Mutating a minibinder against an HTH crp-type domain protein

Target, from Anaerofustis stercorihominis: MKKNKAQLILNEIEKRTSDLPKDYFLDSKDFNYSYYSTISVANDLNMQRTNVSKCLNELVEDKILIKITGKPILYFHKKSLKKILIRI

Starting binder, 83 residues: SARRILDILVEAVRRNPGAAILATALITYIREEVRDDEELSEETREEELALVREAFRQVLIIARASGKFSPEFLQFLQEAIQQ

Computed backbone of the complex, before any changes:
């Protein structure tokens, strides 16, 4: 069960990061970064926040995600960030 | 080149400080790519990492002046400048 939940968490982060708008970065005045938080992911997947946080941090250790500390803590999928950089 | 991309990211934050978090994630990605690129000479790697640290410094200046970001995020940037 944990391996299936970990894949669901990874898929959700990849989806969220892949849809970052180019205009948000260049011209947008707003960024809803709560969308990339542990709380948002846990709520949408109906999972306990502590289990999601553990999985996300393990994915950072495995160099799949990038973690930006703050309030809230945010996680970004490296593949999706690469796609943004290629367009720049 | 890393210099051109980093300049574009810092300029985006200057135009919109709200972009600081996404720009920080992108600069962090660049740092990891530079650290992991085995084809770079030691000299070139250090030059590119210095550009990365300067980009983090410029983002920190903007983010702090905006007053919009948590102390935890500002601390992330301060630590990134040291790395």
């Amino acid at each position: 069960m944990k391996k299936n939940k970990a894949q669901l968490i990874l898929n959700e982060i990849e989806k969220r990061t892949s849809d970052l708008p180019k205009d948000y970065f260049l011209d947008s005045k707003d960024f809803n970064y709560s969308y990339y938080s542990t709380i948002s992911v846990a709520n949408d997947l109906n999972m306990q926040r502590t289990n999601v946080s553990k999985c996300l941090n393990e994915l950072v250790e495995d160099k799949i995600l990038i973690k930006i500390t703050g309030k809230p803590i945010l996680y970004f999928h490296k593949k999706s960030l690469k796609k943004i950089l290629i367009r720049i | 080149s890393a210099r051109r991309i980093l300049d574009i990211l810092v300029e985006a934050v200057r135009r919109n400080p709200g972009a600081a978090i996404l720009a920080t994630a992108l600069i962090t990605y660049i740092r990891e790519e530079v650290r992991d690129d085995e084809e770079l000479s030691e000299e070139t790697r250090e030059e590119e990492l210095a550009l990365v640290r300067e980009a983090f410094r410029q983002v920190l200046i903007i983010a702090r002046a905006s007053g919009k970001f948590s102390p935890e995020f500002l601390q992330f940037l301060q630590e990134a400048i040291q790395q």

The binder lays its second helix across a hydrophobic patch formed by the target's I66, I68, F76, L81, I84 and L85, with target K63, K78 and K82 alongside. Its first helix meets target F25 and I88, and its fourth meets target residues 68 to 71. Every structure and outcome here is computed, with no measured affinities behind them. Mutated positions always belong to the binder, and the baseline is the best design so far.

1. With Y to K at position 29 and D to W at 36, predicted affinity falls sharply. Y29 lay against target I66, K78, K82 and L85, while D36 paired with target K63. The mutant cannot be placed reliably, but adding positive charge among lysines while removing a salt bridge is plausibly unfavorable.

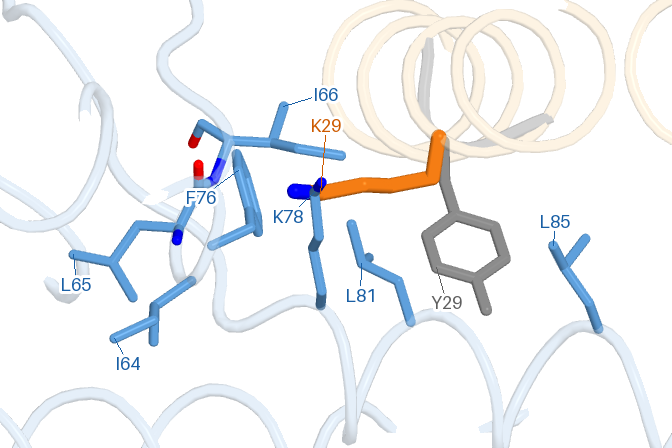
Y to K at 29, overlaid on the earlier pose near target I66, K78 and L85, with the old side chain gray, the new orange and the target blue. Each close-up shows one of several predicted models, with close polar atoms joined by dashes; some don't hold up in repeat predictions, and the text doesn't count them.

2. Modeled next are A to R at position 25 and E to I at 32, which appear to impair binding severely. A25 nestled against target I68, F76 and L81. Arginine reaches instead for the backbone of target I68, T69 and P72, and the binder moves, suggesting a poor fit. I32 also forfeits the salt bridge to target K78.

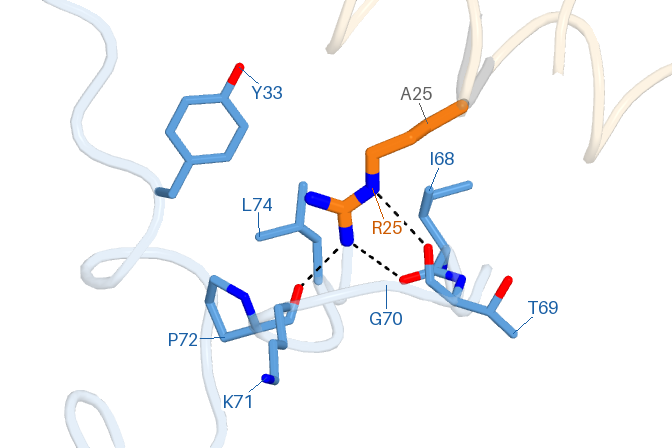
A to R at 25 near target I68, T69 and P72, with the old binder overlaid on the new pose.

3. The computed call for A to H at position 25 with Y to W at 29 is a large loss. No dependable complex emerges. Both side chains grow, so crowding against the hydrophobic patch is a reasonable guess.

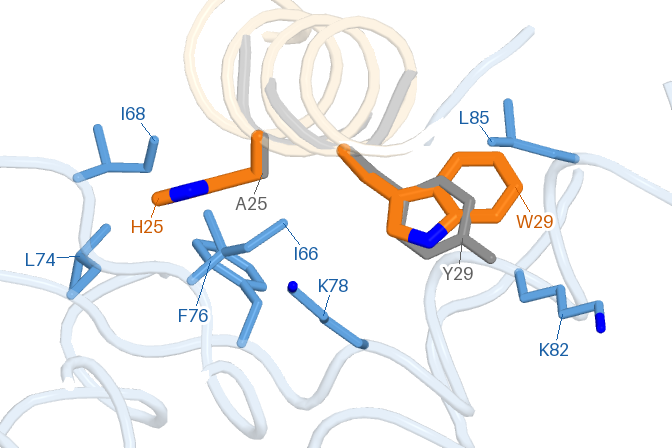
Y to W at 29 and A to H at 25, overlaid on the earlier pose near target I66, I68 and F76.

4. Together, A to Y at position 25 and L to M at 26 are a major predicted setback. Y25 spreads across the patch and hydrogen bonds to the backbone of target L74 and Y75. M26 keeps leucine's contacts with target L81, I84 and L85 but loses F25. The broader contact does not explain the loss.

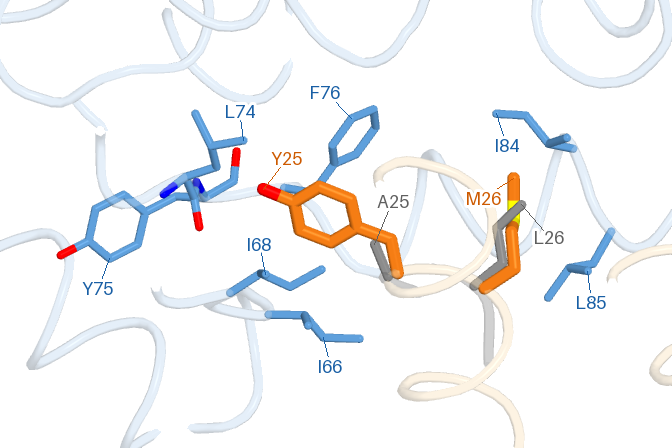
A to Y at 25 and L to M at 26, near target L74, Y75 and L85.

5. For L to V at position 9, Y to F at 29, D to H at 36 and E to Q at 72, predicted affinity stays level. F29 keeps tyrosine's partners, so the hydroxyl seems dispensable. V9 lets go of target F25, H36 of K63 and Q72 of K71, without evident net cost.

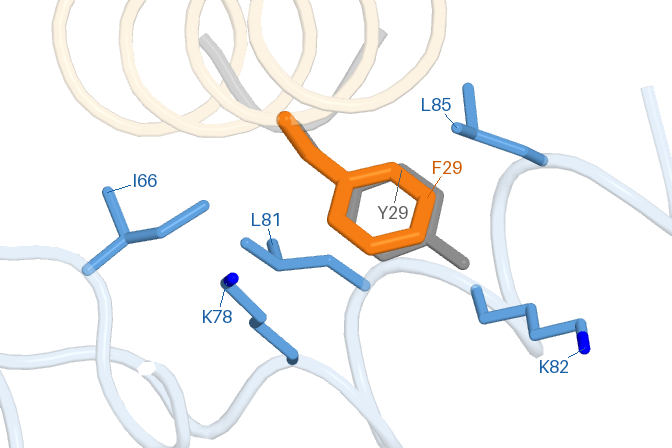
Y to F at 29, near target I66, K78, K82 and L85.

6. Modeling A to Q at positions 19 and 25, L to A at 26 and Y to R at 29 suggests greatly impaired binding. The binder finds no trustworthy placement. These mutations shorten the central leucine and put polar groups against hydrophobic surface, and any could contribute.

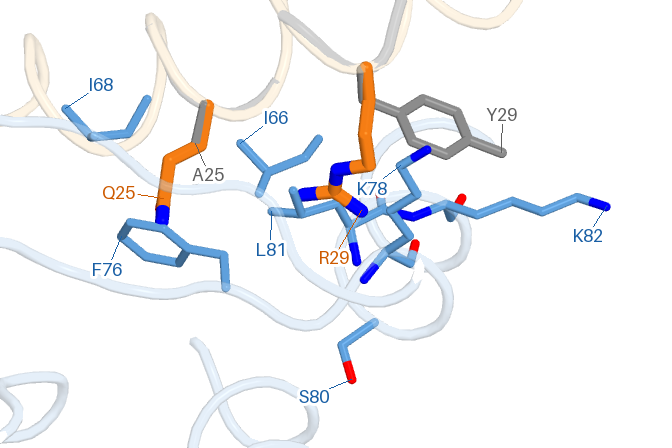
Y to R at 29 and A to Q at 25, overlaid on the earlier pose near target I66, F76 and K78.

7. The predicted call for A to G at position 12 with F to S at 76 is a gain. G12 only grazes the target's aromatic loop, and S76 keeps target T69 but releases I68. Binder L9 and L26 now meet target Y24, with L9 also making a backbone hydrogen bond. That rearrangement may be the benefit, though neither mutation is isolated. Both enter the baseline.

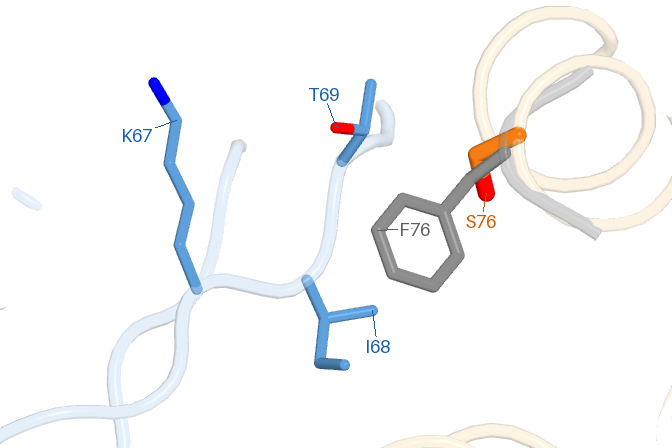
F to S at 76, near target K67, I68 and T69.

8. Introducing N to Q at position 16 and D to E at 36 is neutral in the prediction. Q16 drops asparagine's hydrogen bond to the backbone of target D27, while the longer E36 preserves the salt bridge to target K63.

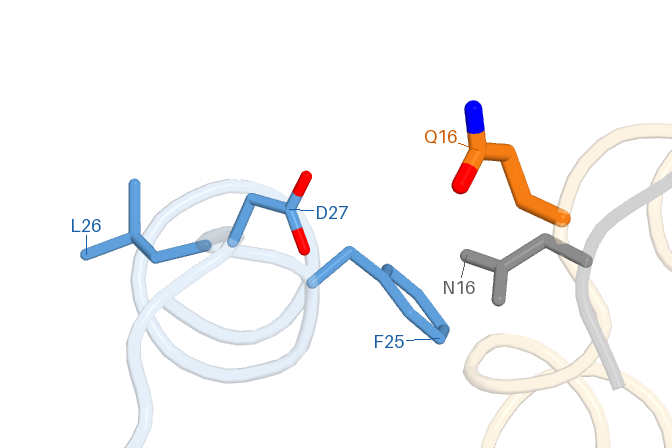
N to Q at 16, near target F25, L26 and D27.

9. With L to F at position 9 and A to G at 25, computed affinity falls steeply. F9 leaves target Y24 for L85, G25 scarcely reaches target F76 and L81, and the binder settles differently. Glycine removes a well-placed methyl group and may also loosen the helix.

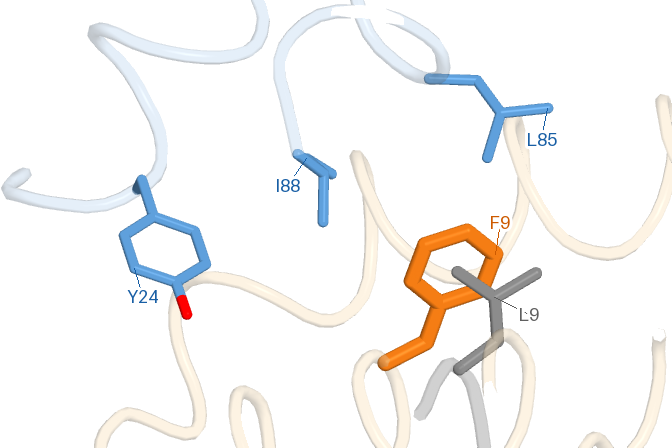
L to F at 9, near target Y24, L85 and I88.

10. The next model has I to T at position 8, G to N at 18, Q to R at 75 and S to F at 76, and binding appears unaffected. T8 still touches target I88, N18 keeps the backbone bond to target Y33, and R75 stays unengaged. Restored F76 regains target I68, hinting that serine there is not essential.

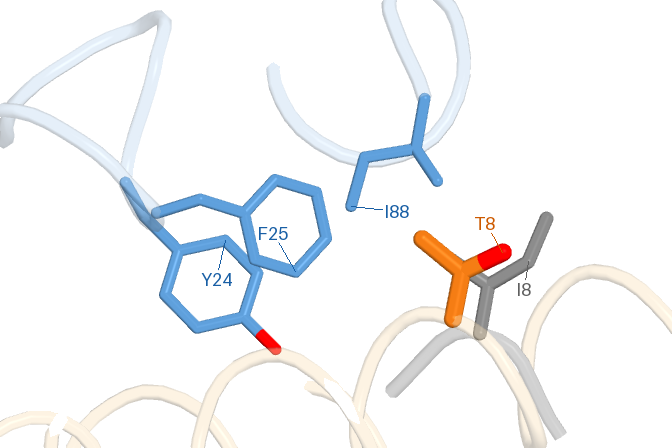
I to T at 8, near target Y24, F25 and I88.

11. The computed call for L to M at position 9 with L to I at 26 is a loss. M9 trades target Y24 and I88 for F25. L26 touched target Y24, L81, I84 and L85, but isoleucine retains only L85, suggesting that shape matters as well as hydrophobicity.

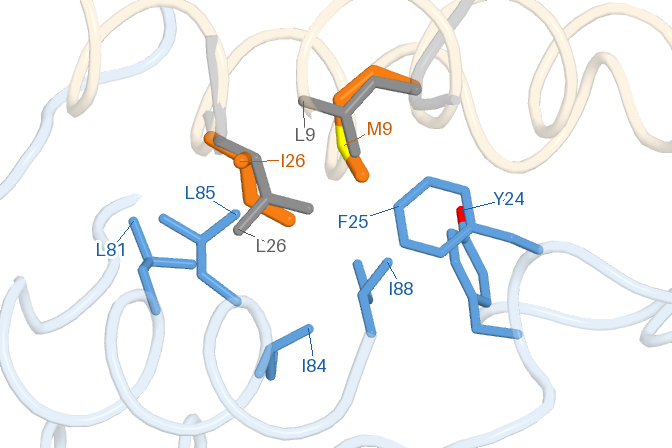
L to I at 26 and L to M at 9, near target Y24, F25 and L85.

12. Combined, A to V at position 25 and L to E at 26 are a severe predicted setback. V25 keeps alanine's partners, but E26 holds only target L85 and the binder repositions. A carboxylate probably suits this nonpolar surface poorly.

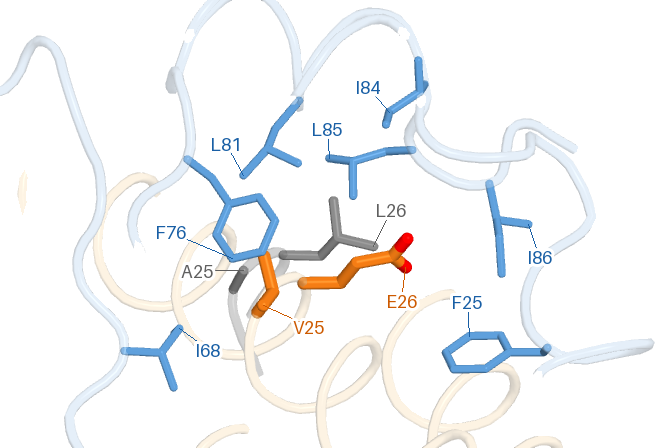
A to V at 25 and L to E at 26, near target I68, F76 and L85.

13. For L to V at position 9 and I to Y at 21, predicted affinity holds steady. V9 retains the backbone bond to target Y24. Y21 keeps target Y33 and exchanges I68 and F76 for F31 and L74, so this spot seems to have room for a ring.

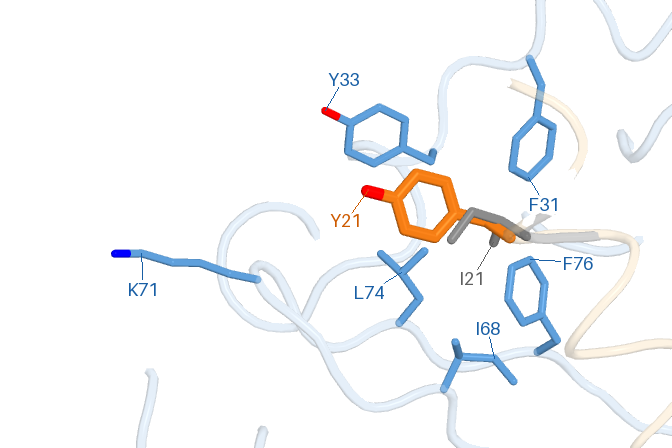
I to Y at 21, near target F31, Y33 and L74.

14. Modeled together, L to V at position 9, T to P at 28, I to N at 30 and E to D at 32 appear to impair binding badly. No reliable arrangement results. Since V9 was tolerated earlier, likelier causes are proline distorting the main helix and asparagine replacing the hydrophobic contact with target L85.

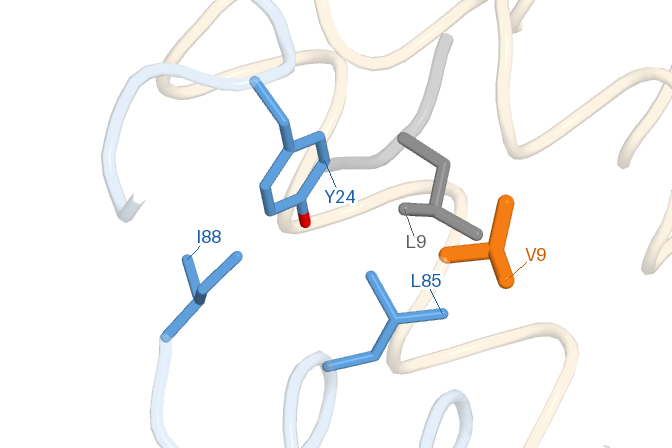
L to V at 9, near target Y24, L85 and I88.

15. The predicted call for E to H at position 11, L to D at 22, L to Q at 26 and E to K at 72 is a heavy loss. D22 still faces target L20 and Y24, now with a charge, while Q26 loses target Y24 and I84. These polar replacements probably matter more than the peripheral H11 or K72, which moves from target G70 to K71.

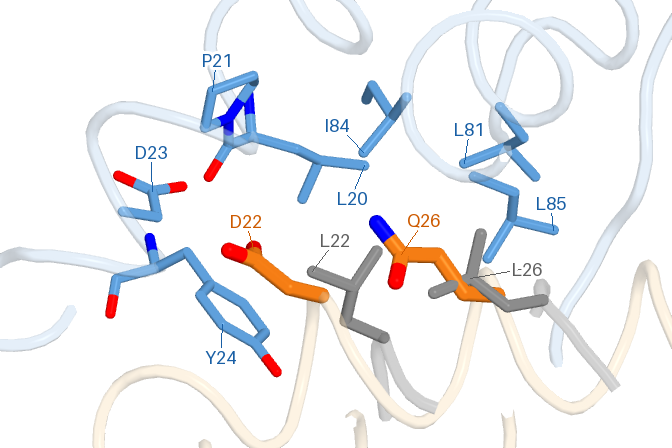
L to D at 22 and L to Q at 26, near target L20, Y24 and L85.

16. Introducing G to A at position 18, Y to V at 29, E to D at 33 and D to E at 36 is a predicted improvement. V29 keeps tyrosine's partners and adds target L81. D33 forms a salt bridge to target K82 where glutamate had no lasting partner. A18 and E36 maintain the links to target Y33 and K63. Closer fit and charge pairing may both help, and all four mutations join the baseline.

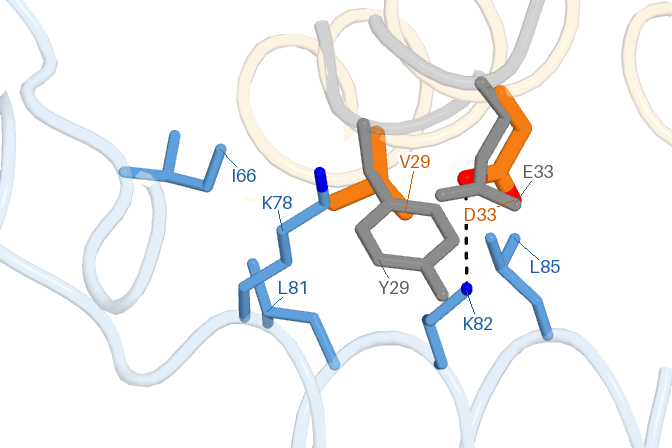
Y to V at 29 and E to D at 33, near target I66, L81 and K82.

17. With N to D at position 16 and E to Q at 32, computed affinity stays level. D16 touches target S28 instead of D27 and K29, while Q32 firms up a faint contact with target K78 through a hydrogen bond. The effects may be small or offsetting.

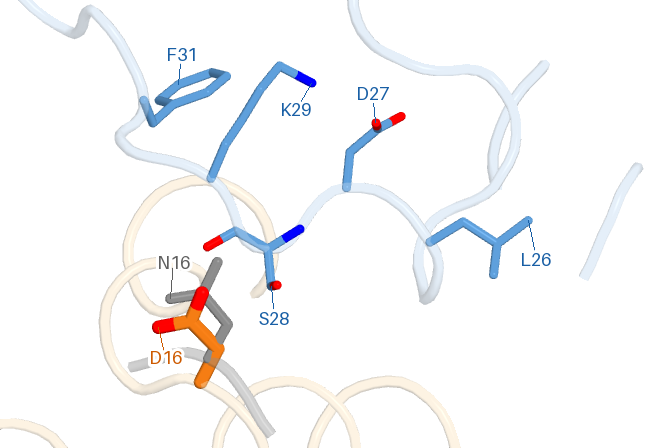
N to D at 16, near target D27, S28 and K29.

18. In the model, G to F at position 12, N to Y at 16, T to V at 24 and E to Y at 72 appear to impair binding. F12 and Y16 press against target F25, V24 meets I68, and Y72 meets K71. The binder is displaced and loses hydrogen bonds to target Y24, K29 and I88, perhaps because the new rings crowd the aromatic loop.

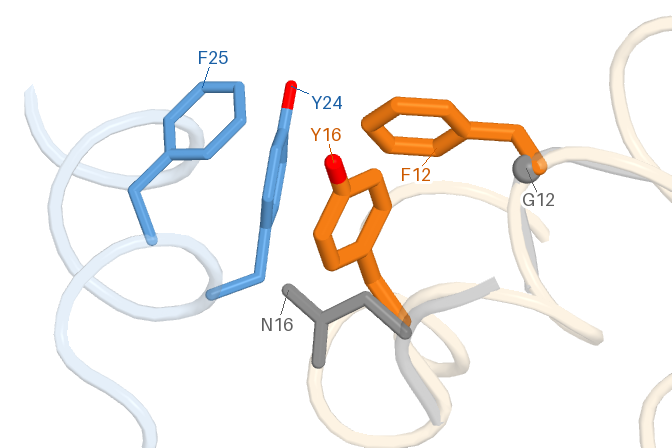
N to Y at 16 and G to F at 12 near target Y24 and F25, with the old binder overlaid on the new pose.

19. The predicted call for A to S at position 18 with K to Q at 68 is no change. The bond from position 18 to target Y33 uses the backbone and survives, and neither side chain at 68 holds onto the target.

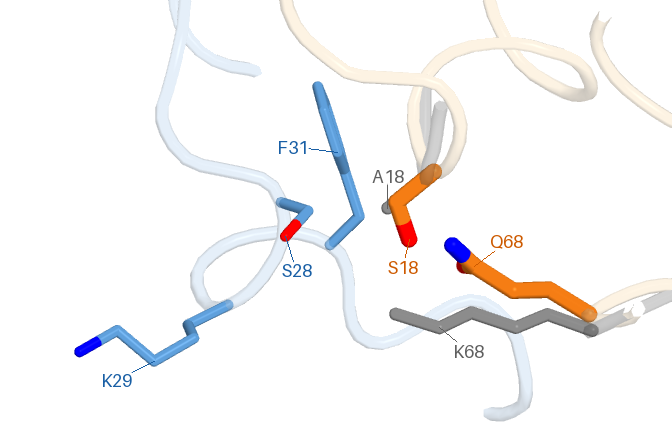
A to S at 18 and K to Q at 68, with target S28, K29 and F31.

The best design is mutant 16, which carries the mutations from mutant 7 and is predicted to bind far better than the start, with a confidently modeled interface: SARRILDILVEGVRRNPAAAILATALITVIREDVREDEELSEETREEELALVREAFRQVLIIARASGKFSPEFLQSLQEAIQQ

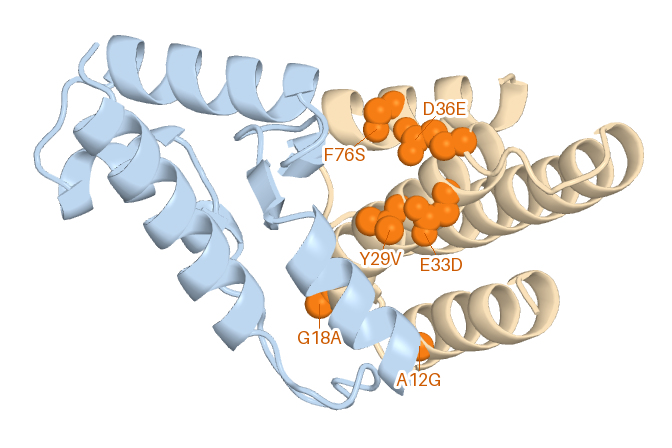
The final complex, with the target pale blue, the binder pale orange and changed side chains as orange spheres.

The predictions favor a hydrophobic second helix with closely fitted side chains. Keep binder A25 against target I68 and F76, and L26 against target Y24, L81, I84 and L85. Every mutant altering either fares worse, though always alongside other mutations. Binder L22 and I30 are best left hydrophobic, position 21 accepts isoleucine or tyrosine, and position 29 does best with valine in the combinations tried.

Around that core, the favored design pairs binder D33 and E36 with target K82 and K63, and keeps position 12 small so the first helix can sit beside target Y24 and F25. Positions 16 and 18 tolerate modest substitutions. The predictions argue against positive charge or tryptophan at 29, polar residues at 22 and 26, proline in the main helix, and added rings at 12 and 16 together.